Student: The target is a TIGR03067 domain-containing protein: MQLRQMLAVIGLVLVSSFFPVPSEAQAQIAGNWELSSQGPRGGDQTMTLVVEMNDGEMTGTLTLQRMGEHTLEDVSVDGAEFSFSVTLSMRGNSFKQKFSGTVDGDEMSGAISGARGQRVFTGKRVG

The starting antibody Fv is: VH: QVQLQESGPGLVKPSQTLSLTCSFSGFSLPISGMDFGWIRQPSGKGLEWLAYILSRDRKYYNPSLKSRLTISKDTSKNQVSLKITSVTAADTAVYFCARIKFRTAHYWGQGTLVTVSS VL: DIQMTQSTSSLSASVGDRVTITCRASQRIDFKFAWYQQKPGKAVKLLIYYAFLLQSGVPSRFSGSGSGTDYTLTISSLQQEDFATYFCQQFSSFPWTFGQGTKLEIK

Predicted starting complex, target first:
Amino acid sequence: MQLRQMLAVIGLVLVSSFFPVPSEAQAQIAGNWELSSQGPRGGDQTMTLVVEMNDGEMTGTLTLQRMGEHTLEDVSVDGAEFSFSVTLSMRGNSFKQKFSGTVDGDEMSGAISGARGQRVFTGKRVG
Amino acid sequence: QVQLQESGPGLVKPSQTLSLTCSFSGFSLPISGMDFGWIRQPSGKGLEWLAYILSRDRKYYNPSLKSRLTISKDTSKNQVSLKITSVTAADTAVYFCARIKFRTAHYWGQGTLVTVSS
Amino acid sequence: DIQMTQSTSSLSASVGDRVTITCRASQRIDFKFAWYQQKPGKAVKLLIYYAFLLQSGVPSRFSGSGSGTDYTLTISSLQQEDFATYFCQQFSSFPWTFGQGTKLEIK
């Protein structure tokens, strides 16, 4: 149970202070999302993103068609802005892809970067 | 559908405070959770972001003018305002308000010309 | 501040042409980039955000490309209504900055 640490809310509205408050930005990204990515090489790709808050920490999974489910790594959230990485395997090689973007209500948009090129994504909240 | 409308004084004398208001309509949600900003364009020149007001009332000011700028949001009136103190002729410009999504100006007002003249 | 440079201030083309407009950032911005269209007497329109994403209501003849510091707006078949000034913008770091604009003139 998360008791709202008012000090973080009031003092933090635009001020940082020490307080036992979890990251406030997680409320915007939390939930279930359907993502679609696009890139210069074409080929739209659908992904499912699930973000949860556990004891003030953001966790989640990204599920890619044909590549399965991946735990989010290197998570960072600041206001409506977020980033995370996933590690993918292909033919025995591991590749890290970094997602970064912003949330606006039930929508998100951002970019995917890594050694295998660049893509952008949009997302809609589905639950 | 989504509409933004700037309102301003038209003419302001040097050293006075320029006050601008942006009114919003056509949004399905209250503006309290929305991001807004102000952009200006002097005649024949490029565009310059002045200030942003983000969700949870986080405010950012362009450093080149920051001590002169005040941005505020009035959610009960669906308005965002900008004040620029101590104006000079260099502040003569068309002023635009914008609805910000994903750190870009997704919707713009038509702009309002403000002339600073003695 | 990140400077955005549009090396061409004015560009002439005919209806039906494929047109490209380029923009370069003074440092790496990694898709945190947008294109706008400005016509006299009209509200400025967002065309492209996150370098590739087409804003709702923008015709599919507009597209964006690029990476790192170098970005391009493409109009695949120029129309009469595309006569305008085009501005790029970065949103990688505060303050967000615009290029100086490229005026597209129709021959």

Tutor: All structures and effects of substitutions here are computed predictions, not measurements.

Student: Numbering each chain sequentially, with target residues unprefixed, light-chain L:F31 rests against A111 and Q118. How would affinity compare with only L:F31Y changed?

Tutor: Lower predicted affinity, so the start stays. No reliable binding arrangement emerges; perhaps the added hydroxyl is hard to accommodate at this CDR-L1 position.

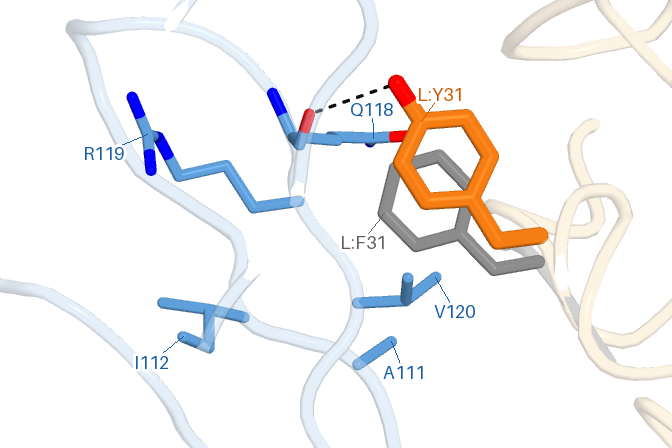
L:F31Y near A111, Q118 and V120, with the old side chain gray, the new one orange and target residues blue. Throughout, dashed lines are the polar contacts of just the one model drawn; the text counts only contacts that most of the models share.

Student: Heavy-chain H:F102 lies against T102, D104 and E107 through S109. L:Y49 grazes S109, and L:L53 meets V120 and T122. Would H:F102Q/L:Y49F/L:L53H bind weaker or stronger?

Tutor: Much weaker, the prediction says, with no dependable placement. Making two hydrophobic contacts polar probably costs packing against the target's strands, though no single substitution can be blamed.

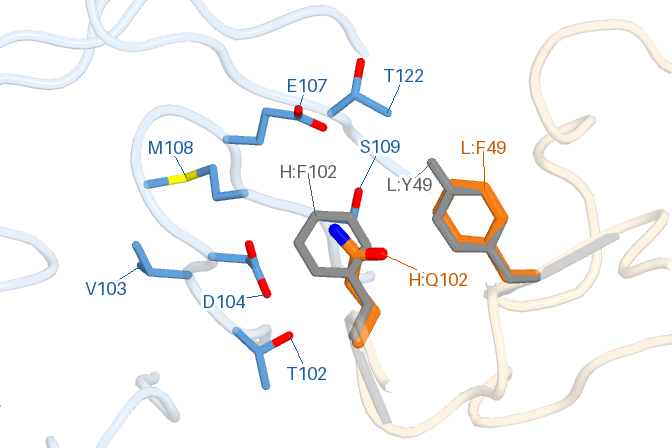
H:F102Q/L:Y49F overlaid on the earlier pose, near T102, D104, S109 and T122.

Student: H:R99 in CDR-H3 forms a salt bridge with D104. Does H:R99Y help or harm?

Tutor: It harms predicted binding greatly, leaving the complex uncertain. Neutral tyrosine cannot replace the charge pairing with aspartate, which is the likely cost.

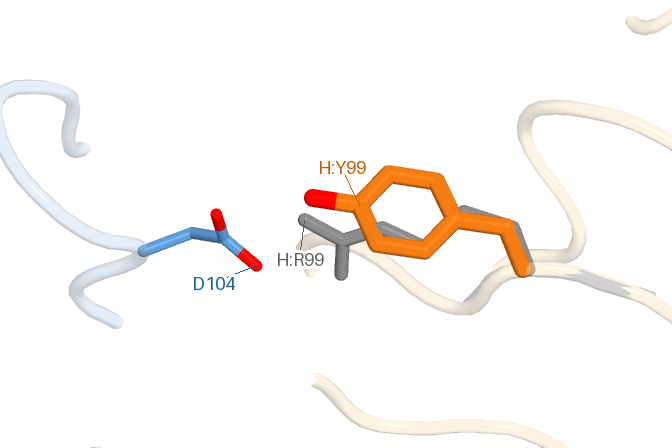
H:R99Y overlaid on the earlier pose, beside D104.

Student: Imagine L:F31L, again changing the ring against A111 and Q118. How would affinity compare?

Tutor: Higher predicted affinity, making this the best design so far. The binder shifts, and leucine contacts Q118 and V120, while L:D30 gains Q118 and L:Y50 gains V120. A smaller nonpolar side chain may let its neighbors settle better than either aromatic ring does.

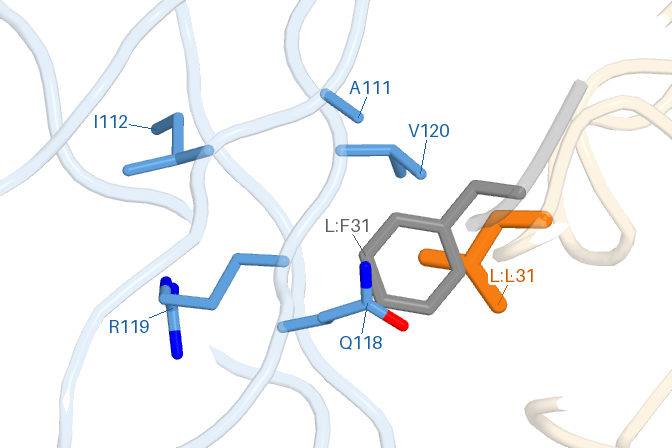
L:F31L among A111, Q118, R119 and V120.

Student: H:F102 now covers D104 and E107 through S109, and L:D30 touches Q118. Would adding H:F102Y/L:D30E weaken or strengthen binding?

Tutor: Weaken it sharply, as modelled, with no trustworthy contacts to inspect. Both substitutions are conservative, but an extra hydroxyl or a longer acid could upset a close fit.

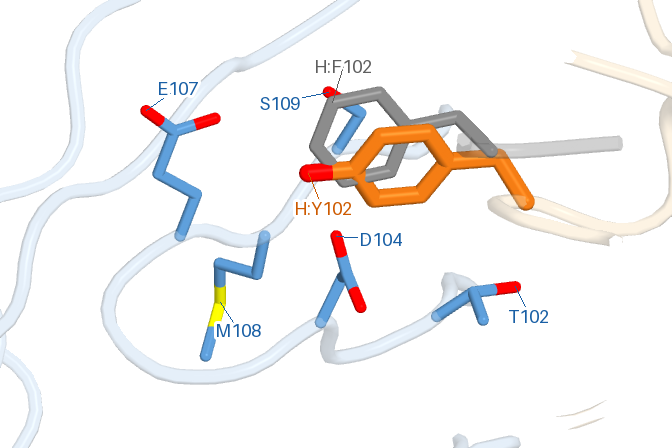
H:F102Y beside T102, D104, E107, M108 and S109.

Student: L:L31 meets Q118 and V120, while L:Y50 in CDR-L2 spans S109, G110, A111 and V120. Does L:L31Y/L:Y50R help or harm?

Tutor: It harms expected binding badly, and the pose is unresolved. Tyrosine at L:31 was already unfavorable, and arginine may poorly replace a ring lying over small residues.

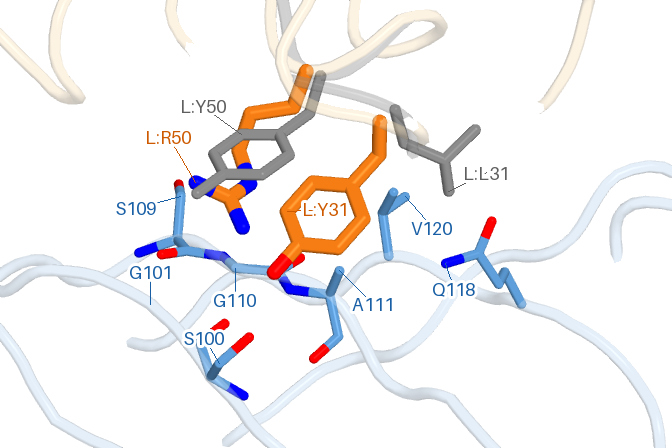
L:L31Y/L:Y50R overlaid on the earlier pose, near S109, G110, A111, Q118 and V120.

Student: L:F52 touches P40, in a target loop, and V120. How would L:F52Q compare with the best design so far?

Tutor: Comparable predicted affinity, so it is not kept. Glutamine retains V120 but not P40. As the binder shifts, L:L31 gains A111 and R119 while L:Y50 loses V120. These changes may cancel out, and a ring seems optional here.

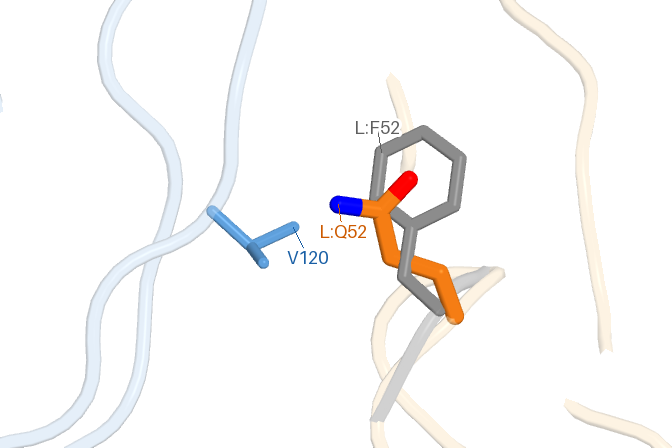
L:F52Q beside V120, with the old binder overlaid on the new pose.

Student: H:S55 brushes Q28, H:F102 covers D104 and E107 through S109, and L:F52 meets P40 and V120. Is H:S55T/H:F102K/L:F52D weaker or stronger?

Tutor: Far weaker in the prediction, without a credible pose. Two nonpolar contacts become charged, and burying charges is costly. That is a plausible cause, but the three effects cannot be separated.

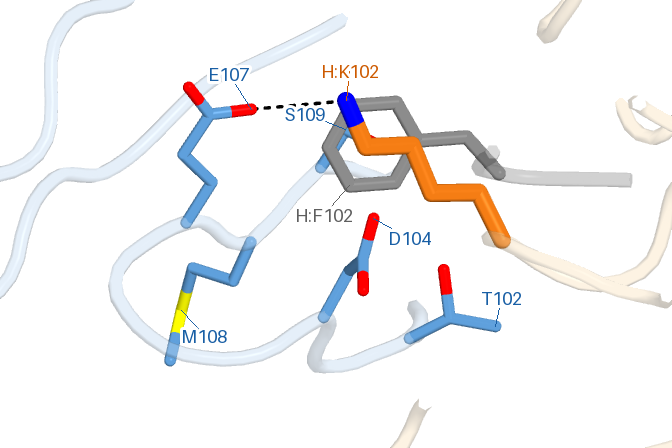
H:F102K near T102, D104, E107, M108 and S109.

Student: Take H:F102R alone, replacing the ring against M108, S109 and the acidic D104 and E107. Does it help or harm?

Tutor: It harms predicted binding severely, and the new contacts are uncertain. Despite the nearby acids, this spot seems to need a flat hydrophobic face. H:R99 and H:K101 already supply partners for those charges.

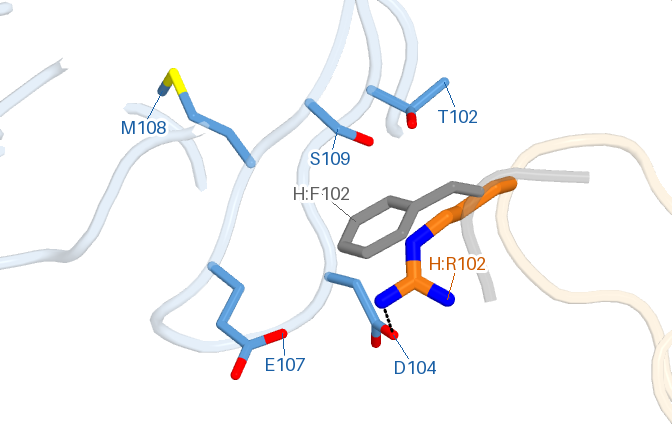
H:F102R near T102, D104, E107, M108 and S109.

Student: H:R103 forms a salt bridge with E81, L:D30 touches Q118, and framework residue L:Y49 skims S109 and T122. How would affinity compare with H:R103N/L:D30N/L:Y49A?

Tutor: Much lower computed affinity, with no settled arrangement. Removing the charge that pairs with E81 is a reasonable suspect, though either light-chain substitution could contribute.

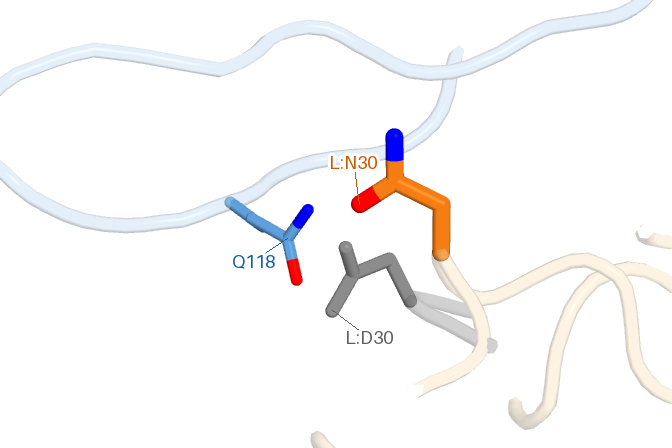
L:D30N overlaid on the earlier pose, beside Q118.

Student: H:R56 in CDR-H2 contacts E24, H:I100 grazes D104, and L:F52 meets P40 and V120. Would H:R56N/H:I100N/L:F52M bind weaker or stronger?

Tutor: Stronger, by prediction, and all three join L:F31L in the best design so far. H:N56 has no lasting contact, H:N100 still only grazes D104, and L:M52 touches G39 and V120. Flexible methionine may fit well between loop and strand, but the gain belongs to the group.

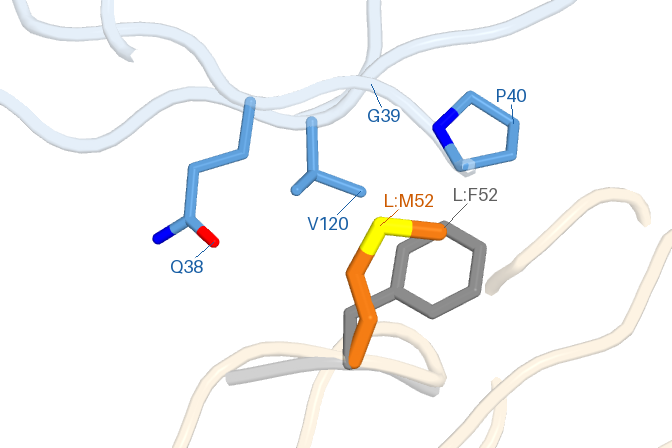
L:F52M among Q38, G39, P40 and V120.

Student: L:Y50 now lies over S109, G110 and A111. Tell me plainly whether L:Y50E helps or harms.

Tutor: It harms modelled binding greatly, and no convincing pose remains. Glycine leaves the strand's backbone open for a ring to lie on, so glutamate probably sacrifices that packing while adding an unpaired charge.

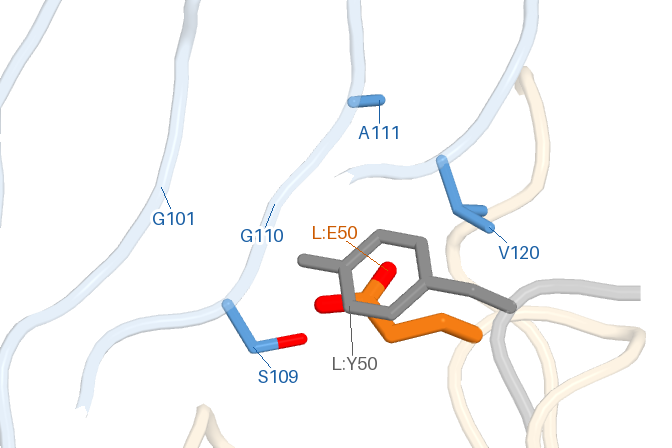
L:Y50E near G101, S109, G110, A111 and V120.

Student: Imagine L:Y50F instead, over the same three residues. How would affinity compare?

Tutor: Lower predicted affinity, so tyrosine stays. Phenylalanine keeps G110 and A111 but loses S109, and H:F102 loses E107. Meanwhile L:D30 gains a hydrogen bond to Q118, and H:D35 is no longer close to the like-charged D104. The ring seems to do part of the job, with the hydroxyl perhaps helping it reach S109.

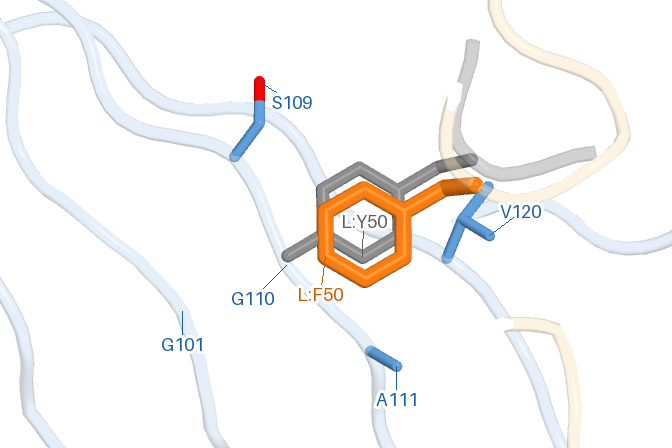
L:Y50F near G101, S109, G110, A111 and V120.

Student: Neither H:L54 in CDR-H2 nor L:F33 in CDR-L1 touches the target consistently. Would H:L54A/L:F33L bind weaker or stronger?

Tutor: Stronger, as computed, and both are carried forward. Neither new residue makes steady contact either. H:D35 ends up away from D104, possibly easing repulsion, but that also happens with L:Y50F, so the contacts do not fully explain the gain.

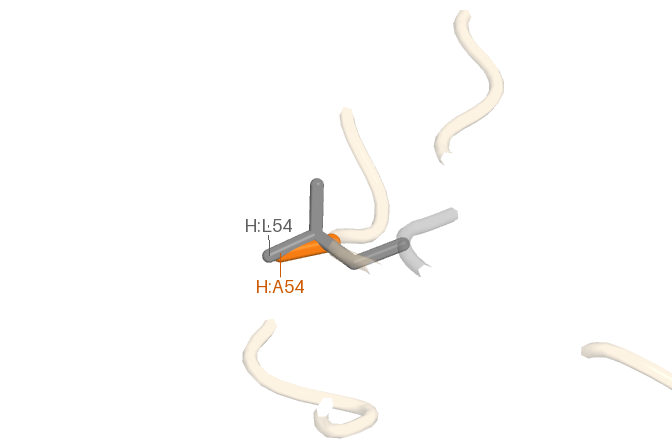
H:L54A, with no target residue close enough to draw.

Student: H:K101 rests against D104 and forms a salt bridge with E107. Does H:K101L help or harm?

Tutor: It harms predicted binding heavily and is dropped. Leucine still touches D104 but cannot pair with E107. The bridge from H:R99 to D104 also goes, and L:M52 loses G39, although L:L31 gains A111. Lysine's charge probably helps position CDR-H3 over both acids.

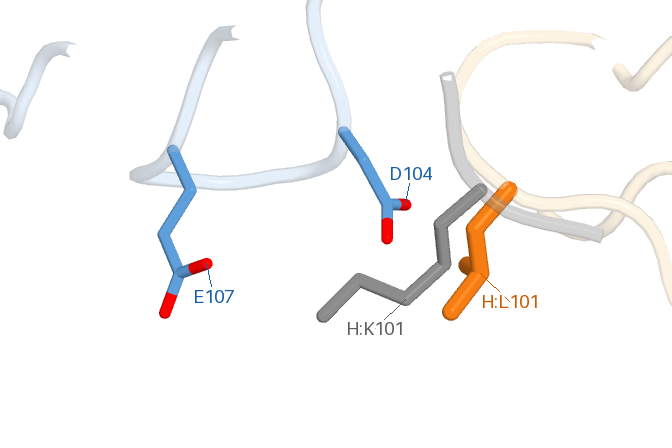
H:K101L beside D104 and E107.

Student: Which design is best overall?

Tutor: The one carrying H:L54A/H:R56N/H:I100N/L:F31L/L:F33L/L:F52M. It is predicted to bind far better than the start, with a confidently modelled interface: VH: QVQLQESGPGLVKPSQTLSLTCSFSGFSLPISGMDFGWIRQPSGKGLEWLAYIASNDRKYYNPSLKSRLTISKDTSKNQVSLKITSVTAADTAVYFCARNKFRTAHYWGQGTLVTVSS VL: DIQMTQSTSSLSASVGDRVTITCRASQRIDLKLAWYQQKPGKAVKLLIYYAMLLQSGVPSRFSGSGSGTDYTLTISSLQQEDFATYFCQQFSSFPWTFGQGTKLEIK

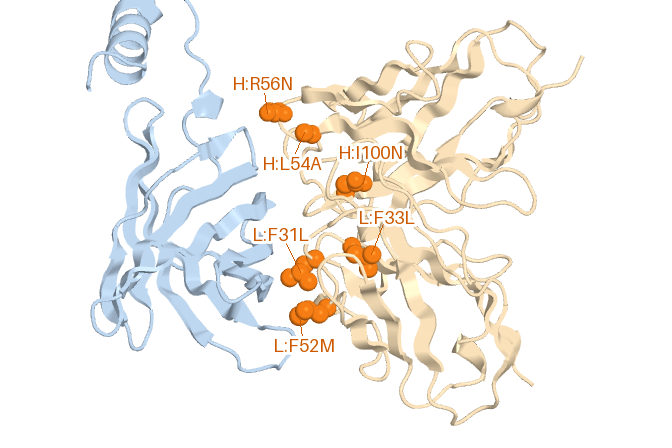
The whole final complex, with the target pale blue, the binder pale orange and side chains differing from the start as orange spheres.

Student: What does this target want from a binder?

Tutor: The predictions favor positive heavy-chain residues facing its acids: H:R99 with D104, H:K101 with E107, H:R103 with E81 and H:R58 with D78. The first two have support from single substitutions, the third changes only in a group, and the fourth is untested. Among these charges, H:102 favors phenylalanine, since every design replacing it fares far worse.

On the light chain, they favor tyrosine at L:50 over S109 through A111, and leucine rather than an aromatic at L:31 beside Q118 and V120. L:L53 adds nonpolar contact with V120 and T122. L:52 is more tolerant, accepting glutamine and holding methionine in the best design. Smaller residues at H:54 and L:33 are favored as a pair, despite lacking steady contacts.

The predictions argue against removing the CDR-H3 salt bridges, or putting a charge where a ring lies against the target's strands, even when an opposite charge is nearby.